# Reading an antibody interface on a thioredoxin family protein

Our target is a thioredoxin family protein from Betaproteobacteria, possibly one domain of a longer chain. The site we will look at is mostly loops, bordered by helix and strand.

Here is the target: MTINKIAQGLHRLLLASLLVLGLAQAALAEPARAYTDAAFKAAMAEGKAVLVEVHADWCPACKKQAPLLDALSQEAPYTTIVRFRVDFDQPGTALKTLKVNSQASLLLFKGNKEIARSAFDLDPRSIRTMLAKAG

And here is the starting antibody Fv: VH: QVQLVQSGAEVKKPGASVKVSCKASGYTFTDYLIHWVRQAPGQRLEWMGWIYPGSGKTRYSQKFQDRVTITRDTSTTTAYMELSSLRSEDTAVYYCALMDEDNPYYFPTIWGQGTMVTVSS VL: DIVMTQSPDSLAVSLGERATINCKSSQSHLDKDASDKEFAWYQQKPGQPPNLLIYWASKRASGVPDRFSGSGSGTDFTLTISSLQAEDVAVYYCHQQLGWLSTFGGGTKVEIK

Predicted structure:
Amino acid sequence: MTINKIAQGLHRLLLASLLVLGLAQAALAEPARAYTDAAFKAAMAEGKAVLVEVHADWCPACKKQAPLLDALSQEAPYTTIVRFRVDFDQPGTALKTLKVNSQASLLLFKGNKEIARSAFDLDPRSIRTMLAKAG
Amino acid sequence: QVQLVQSGAEVKKPGASVKVSCKASGYTFTDYLIHWVRQAPGQRLEWMGWIYPGSGKTRYSQKFQDRVTITRDTSTTTAYMELSSLRSEDTAVYYCALMDEDNPYYFPTIWGQGTMVTVSS
Amino acid sequence: DIVMTQSPDSLAVSLGERATINCKSSQSHLDKDASDKEFAWYQQKPGQPPNLLIYWASKRASGVPDRFSGSGSGTDFTLTISSLQAEDVAVYYCHQQLGWLSTFGGGTKVEIK
């Protein structure tokens, strides 16, 4: 009976370890969502770090910037940053709310305030330095 | 080896239309804006509009938006600018222009050779 | 719409002397880095299309001699030719893109005095 209880305990420890390892490996960054004022404010109210990306499909800088953001967002410190994308051609109120008039703009928010912004930044080291401010 | 080659000179009467072609080669046609810019003799450069060939999306300057139509054909990698209701003051050289793919930031660096359009009675 | 005002309209300068051309935009990017990155100077000689001279407000395009320099930011930009040469006789245009709008200045004709 003692041997069977030890085997059950070991089995449960192995299963728990596999679940913990599996959950840790499943934490990937979500893709950027379409910006809305409501979703933006909700993410801020949850205390999340938020990156807003201003994008136009006709913008060459935006097309170079997007894959850099996707790659950097997968780095472990940054996987929890909530990403929104503003369509520069159909921005609704976003450009006025955010006080932006340039495509290829990045705005970083934490603690219910804007903590960094840039325009036309295509250097992955510079963008990484910006994202690190959220941590 | 990026090139923009435009159609030949045109002579038009007032009230007619003109359609200038711009054949692009040496790059991925759908990826970059093509601008249209004109210059009357001895006058300033005037931006008329652009097309994004990937989607066909266009933007026009307010001055020309009622008379200009910019189009493209992706199968022939050719952009077109059509100006309608021509007047004598539309006499100008018409250019197509492209951003250099090595400089993605914003400025037409590769220009077509220009197309002279003369409007006279 | 954006208006870009160049001054002077024409400029006569002796060989070897400094030429200065100013450009003022009626509107700017809210981010200063964006305004510089979407501002350029062009040189145009008779019968030719414009050639890019300065990009990002201050960077010389390939093959442009170091006597050409650009400065300024926001709404106020300057092109300087430190020692005018005969081949510099041309019309110079400033250019800005703001969002999807592209705008040229009125041009400055530079001549030998």
């Amino acid at each position: 009976m003692t041997i069977n209880k030890i085997a059950q305990g070991l089995h449960r420890l192995l299963l728990a370890s596999l679940l913990v390892l599996g959950l840790a490996q499943a934490a990937l960054a979500e893709p950027a969502r379409a910006y809305t004022d409501a979703a933006f404010k909700a993410a801020m109210a949850e205390g999340k770090a938020v990156l807003v990306e201003v994008h136009a499909d006709w913008c060459p800088a935006c097309k170079k910037q997007a894959p850099l953001l996707d790659a950097l967002s997968q780095e472990a410190p940054y996987t929890t940053i909530v990403r929104f994308r503003v369509d520069f051609d159909q921005p609704g109120t976003a450009l006025k709310t955010l006080k932006v008039n340039s495509q290829a703009s990045l705005l970083l928010f934490k603690g219910n305030k804007e903590i960094a912004r840039s325009a036309f930044d295509l250097d992955p080291r510079s963008i990484r330095t910006m994202l690190a401010k959220a941590g | 080896q990026v090139q923009l080659v435009q159609s030949g000179a045109e002579v038009k009467k007032p009230g007619a239309s003109v359609k200038v072609s711009c054949k692009a080669s040496g790059y991925t046609f759908t990826d970059y804006l093509i601008h249209w810019v004109r210059q009357a003799p001895g006058q300033r450069l005037e931006w008329m509009g652009w097309i994004y060939p990937g989607s066909g999306k266009t933007r026009y300057s307010q001055k020309f938006q009622d008379r200009v139509t910019i189009t493209r054909d992706t199968s022939t990698t050719t952009a077109y600018m059509e100006l309608s209701s021509l007047r004598s003051e539309d006499t100008a050289v018409y250019y197509c222009a492209l951003m250099d793919e090595d400089n993605p930031y914003y400025f037409p660096t590769i220009w077509g050779q220009g197309t002279m359009v003369t409007v006279s009675s | 719409d954006i208006v870009m005002t160049q001054s002077p309209d024409s400029l006569a300068v002796s060989l070897g002397e400094r030429a200065t051309i100013n450009c003022k935009s009626s509107q700017s990017h809210l981010d200063k880095d964006a305004s510089d990155k979407e501002f350029a100077w062009y040189q145009q000689k008779p019968g030719q299309p414009p050639n890019l001279l300065i990009y990002w407000a201050s960077k010389r395009a390939s093959g442009v001699p170091d006597r050409f320099s650009g400065s300024g930011s926001g709404t106020d930009f300057t092109l300087t030719i430190s020692s005018l040469q005969a081949e510099d006789v041309a019309v110079y245009y400033c250019h800005q893109q703001l969002g999807w709008l592209s705008t040229f200045g009125g041009g400055t004709k530079v001549e030998i005095k």

Every structure and outcome you will meet is a model's prediction, plausible but never measured. Numbering is sequential along each chain. Antibody residues carry HC for heavy chain or LC for light chain, and unlabelled residues are the target's.

At the outset, the HC loops gather around W58, the nearby helix and D89, while LC CDR1 reaches across N101, A119 and F120. Each trial makes one replacement in the current lead, the best design so far.

## 1. HC R59E

Here is the call for R to E at HC position 59: predicted binding is far down. The arginine, in CDR2, forms a salt bridge with D89. With glutamate, the model cannot place the antibody reliably, so we have no new contacts to read. Presumably we have traded attraction for repulsion.

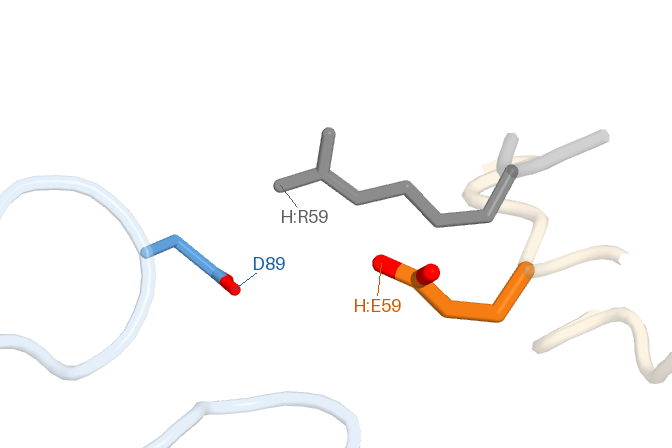
HC R59E beside D89, with the old side chain gray, the new one orange and the target blue. Throughout, dashed lines are the polar contacts of just the one model drawn; a bond that most other predictions lack is treated as absent in the text.

## 2. HC P104L

As a result of P to L at HC position 104, predicted affinity roughly holds. This CDR3 proline rests against K64, whereas leucine rests against L122, and LC E38 gains a hydrogen bond to Q103. The exchange seems about even, and proline stays.

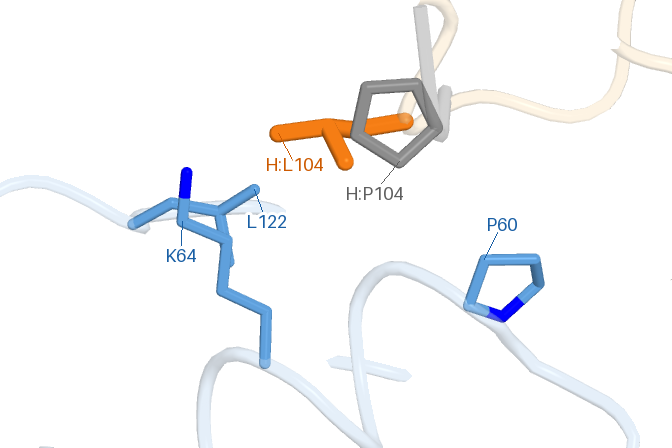
HC P104L with target P60, K64 and L122.

## 3. LC D31N

Grafting D to N at LC position 31 onto the current lead improves its modelled grip. The aspartate, in CDR1, lies against A119. Asparagine instead hydrogen-bonds to the backbone of S118. LC D33 also settles against S118, though HC Y52 stops packing against D57. An amide can donate a hydrogen bond where a carboxylate cannot, which plausibly suits this strand. We carry the replacement forward.

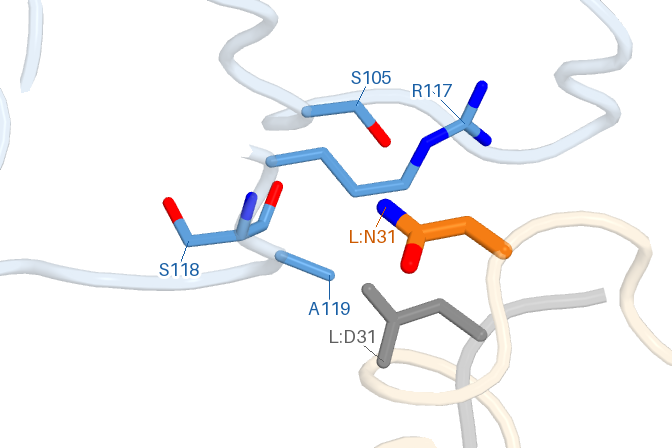
LC D31N with target S105, R117, S118 and A119.

## 4. LC S28A

Basically, S to A at LC position 28 pushes predicted binding upward. This CDR1 residue bonds to N101 through its backbone both before and after, so that link needs no hydroxyl. The gains lie elsewhere: HC Y32 meets P60, HC Y52 recovers D57, and LC N31 meets A119. Perhaps the antibody seats better. Alanine joins the current lead.

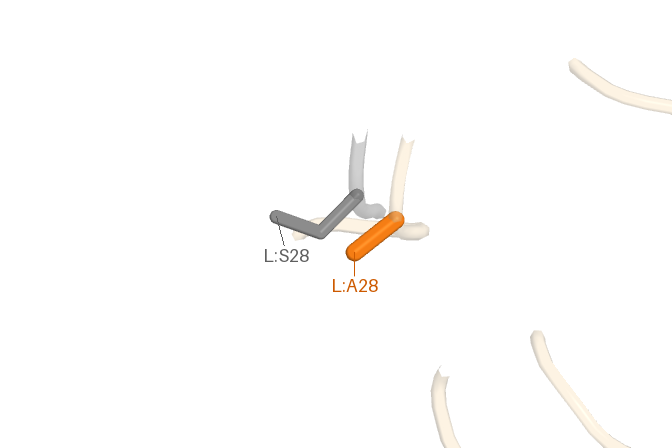
LC S28A, with no target residue near enough to appear.

## 5. LC K37Y

With K to Y at LC position 37, we get a severely compromised binder in the model. The CDR1 lysine lies against F120 and hydrogen-bonds to its backbone. Tyrosine keeps only the packing. HC Y106 gains F120, but HC Y32 loses P60 and LC D33 loses A119. Apparently an aromatic ring cannot stand in for a flexible chain with a well-placed amine.

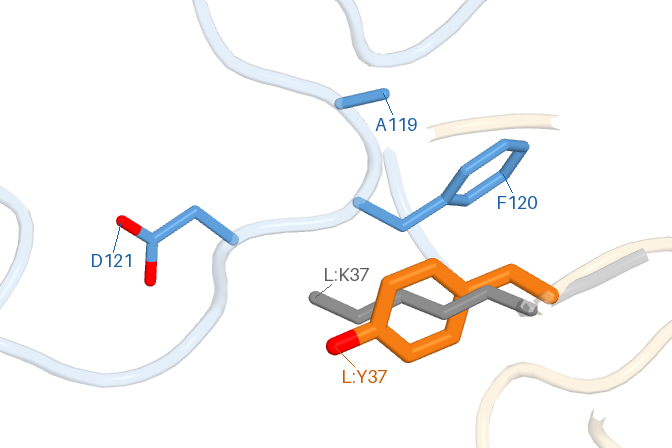
LC K37Y with target A119, F120 and D121.

## 6. HC W50M

The call for W to M at HC position 50 is that computed binding is sharply down. The CDR2 tryptophan sits against W58. Methionine finds no lasting contact, and HC K57 loses W58 too. Being hydrophobic is probably not enough here without the broad, flat ring.

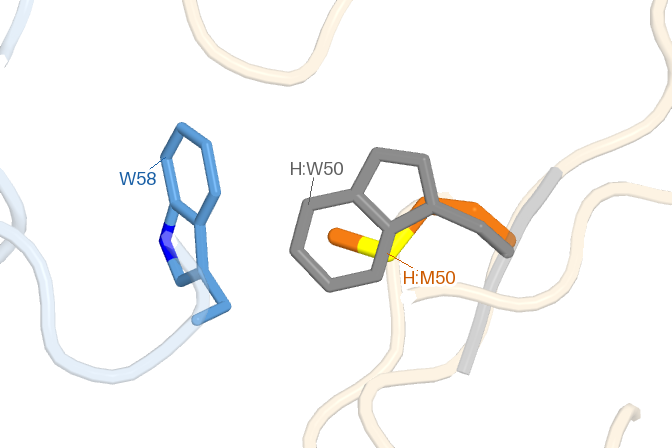
HC W50M beside target W58.

## 7. LC H29D

After H to D at LC position 29, expected affinity stays about level. The CDR1 histidine only grazes N101 and S102, while aspartate hydrogen-bonds to S102. HC Y106 also gains F120. But LC N31 and LC D33 both lose A119, and LC K37 loses its bond to the F120 backbone. Gains and losses seem to cancel, so we keep histidine.

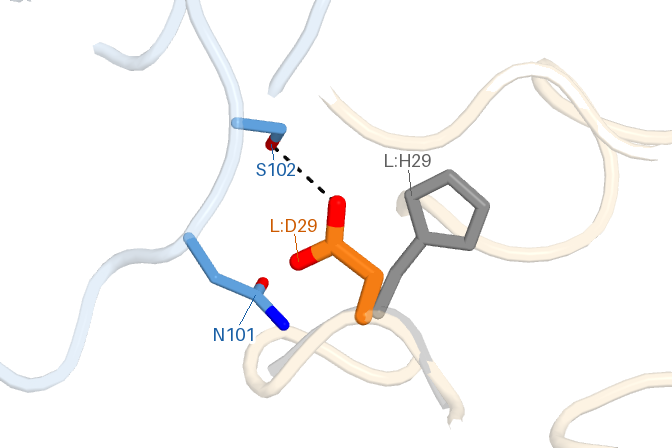
LC H29D with target N101 and S102.

## 8. HC K57H

Putting K to H at HC position 57 into the current lead loosens its predicted grip. In this lead, the CDR2 lysine touches W58 and D89 and forms a salt bridge with the latter. Histidine merely brushes both, and LC N31 loses A119. Its stiffer ring may fit awkwardly, though one replacement cannot separate that from the lost bridge.

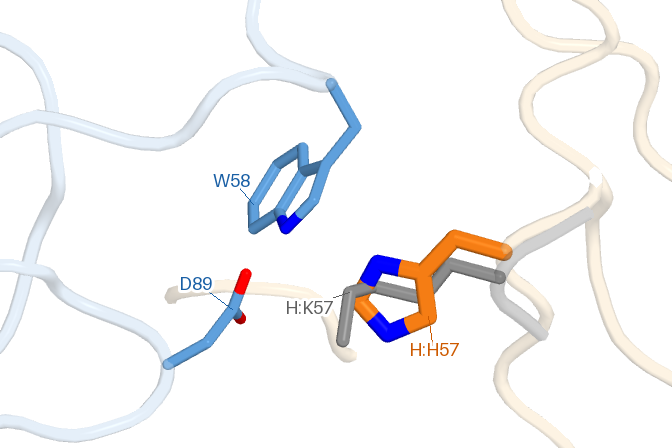
HC K57H with target W58 and D89.

## 9. LC D33Y

In short, D to Y at LC position 33 drives modelled binding steeply downward. The CDR1 aspartate sits against A119, while tyrosine goes to R117. Meanwhile LC A28 loses its backbone bond to N101, LC L30 loses K99, and HC Y32 loses P60. The bulky ring likely displaces the loop.

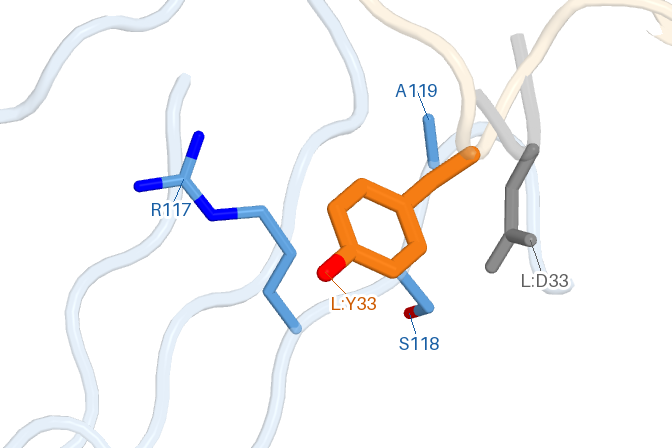
LC D33Y with target R117, S118 and A119.

## 10. LC G99H

The variant with G to H at LC position 99 is predicted to be a much poorer binder. This CDR3 glycine just skims W58, F88, N101 and Q103. With histidine, no dependable arrangement of the complex emerges. There may be no room for a side chain, or the loop may need glycine's backbone freedom.

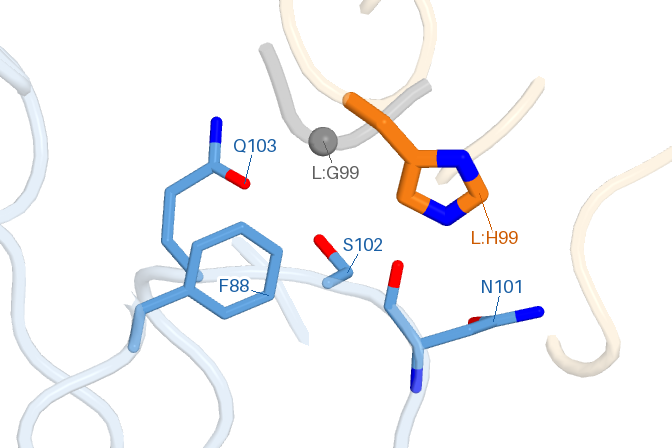
LC G99H with target F88, N101, S102 and Q103.

## 11. HC L33I

Here is the call for L to I at HC position 33: predicted binding is essentially flat. Both residues lie against W58 from CDR1, and no other contact changes. Moving the branch in the side chain seems to matter little, and leucine stays for now.

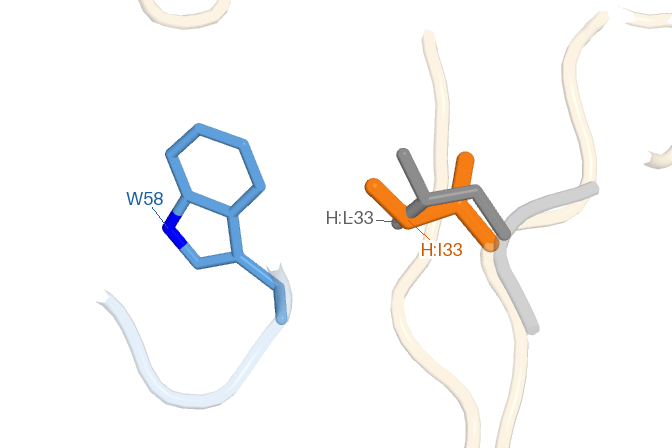
HC L33I beside target W58.

## 12. LC G99M

As a result of G to M at LC position 99, computed affinity falls a long way. Where glycine hardly reaches the target, methionine presses against N101. LC W100 gains F88 and HC Y106 gains F120, but LC N31 loses A119 and LC K37 loses its bond to the F120 backbone. Now a flexible side chain has fared as poorly as a ring, which strengthens the case for glycine.

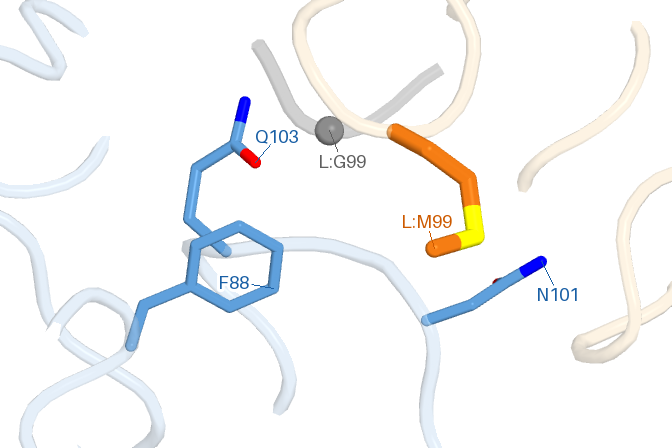
LC G99M with target F88, N101 and Q103.

## 13. LC N31Q

Grafting N to Q at LC position 31 onto the current lead weakens its expected hold. Asparagine nestles against R117, S118 and A119. Glutamine keeps the bond to the S118 backbone and adds one to S105, but packs only against R117. HC Y106 gains F120, while HC Y32 loses P60. The longer amide probably fits less snugly, despite its extra hydrogen bond.

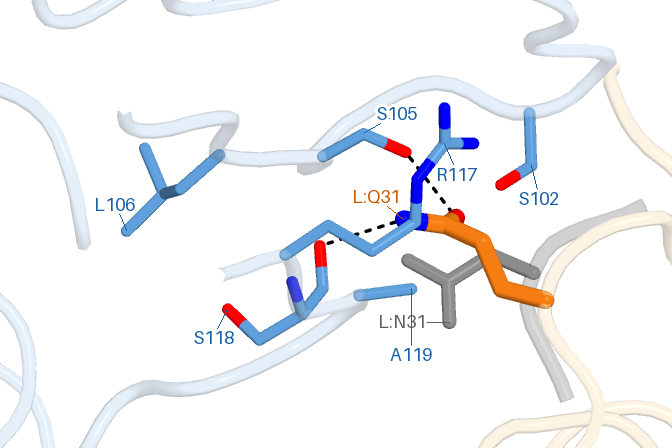
LC N31Q with target S102, S105, L106, R117, S118 and A119.

## 14. HC K57G

Basically, K to G at HC position 57 moves predicted binding almost nowhere, and lysine stays. Glycine gives up the packing against W58 and D89, along with the salt bridge. So that bridge looks dispensable, and histidine's penalty more likely came from its own ring.

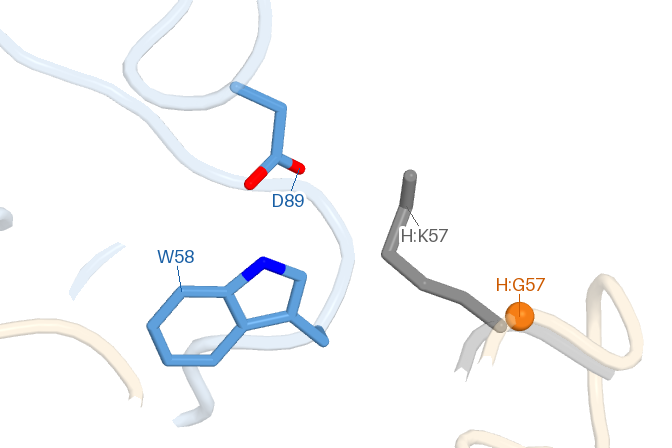
HC K57G with target W58 and D89.

## 15. HC R59G

With R to G at HC position 59, the model gives us a badly weakened binder. The salt bridge to D89 disappears, and glycine makes no stable contact. Elsewhere things shift: HC P104 and HC Y106 gain hydrogen bonds to A61 and Q103, LC N31 loses its bond to S118, LC D33 loses A119, and LC A34 trades F120 for A119. Losing the arginine is costly even without an opposing charge, suggesting that this bridge anchors the antibody.

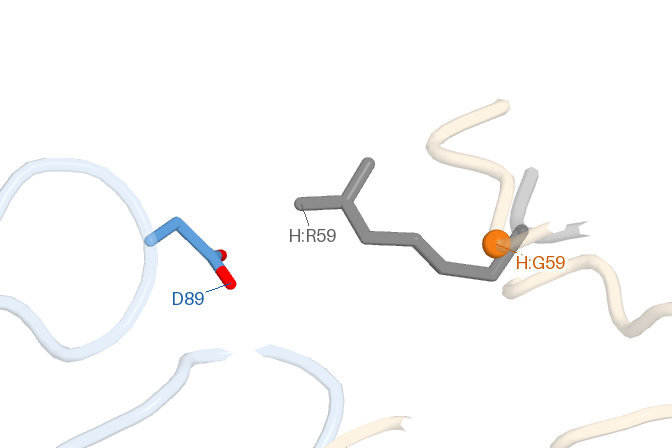
HC R59G beside target D89.

## 16. HC L33R

The call for L to R at HC position 33 is that predicted binding is up, and we keep the replacement. Like leucine, arginine lies against W58, while HC D100 takes over from HC Y106 at P60. Arginine's flat, charged tip can interact favorably with an aromatic ring, but the contacts alone do not explain the gain.

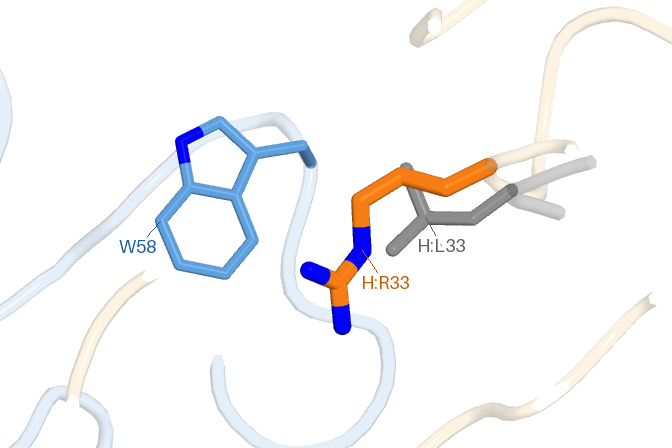
HC L33R beside target W58.

## What this target wants

The best design combines LC D31N, LC S28A and HC L33R. It is predicted to bind far better than the start, with a confidently modelled interface.

Here is its sequence: VH: QVQLVQSGAEVKKPGASVKVSCKASGYTFTDYRIHWVRQAPGQRLEWMGWIYPGSGKTRYSQKFQDRVTITRDTSTTTAYMELSSLRSEDTAVYYCALMDEDNPYYFPTIWGQGTMVTVSS VL: DIVMTQSPDSLAVSLGERATINCKSSQAHLNKDASDKEFAWYQQKPGQPPNLLIYWASKRASGVPDRFSGSGSGTDFTLTISSLQAEDVAVYYCHQQLGWLSTFGGGTKVEIK

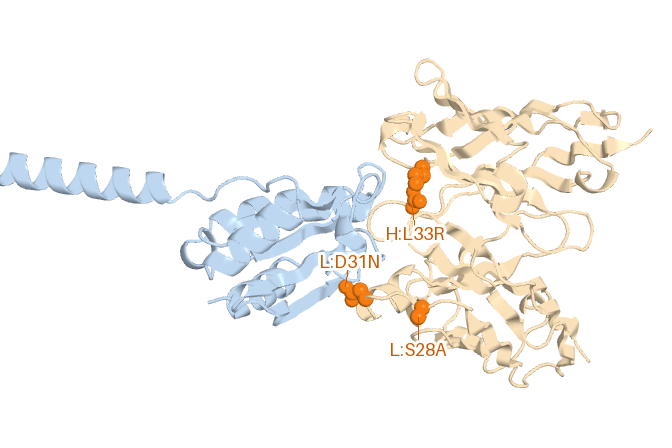
The final complex, with the target pale blue, the antibody pale orange and the changed side chains as orange spheres.

Around W58, the predictions favor a broad aromatic at HC 50 and arginine over leucine or isoleucine at HC 33. HC Y52 and LC W100 also touch W58, but go untested. For D89, they favor arginine at HC 59, while the neighboring HC 57 accepts lysine or glycine more readily than histidine.

Along R117 to F120, they favor side chains that bond to the target's backbone: a short amide at LC 31 and lysine at LC 37. Alanine is preferred to serine at LC 28, and glycine is preferred at LC 99.

They argue against tyrosine at LC 33 or LC 37, bulk at LC 99, and giving up HC W50 or HC R59. And they suggest judging any new contact by what it costs the rest of the interface.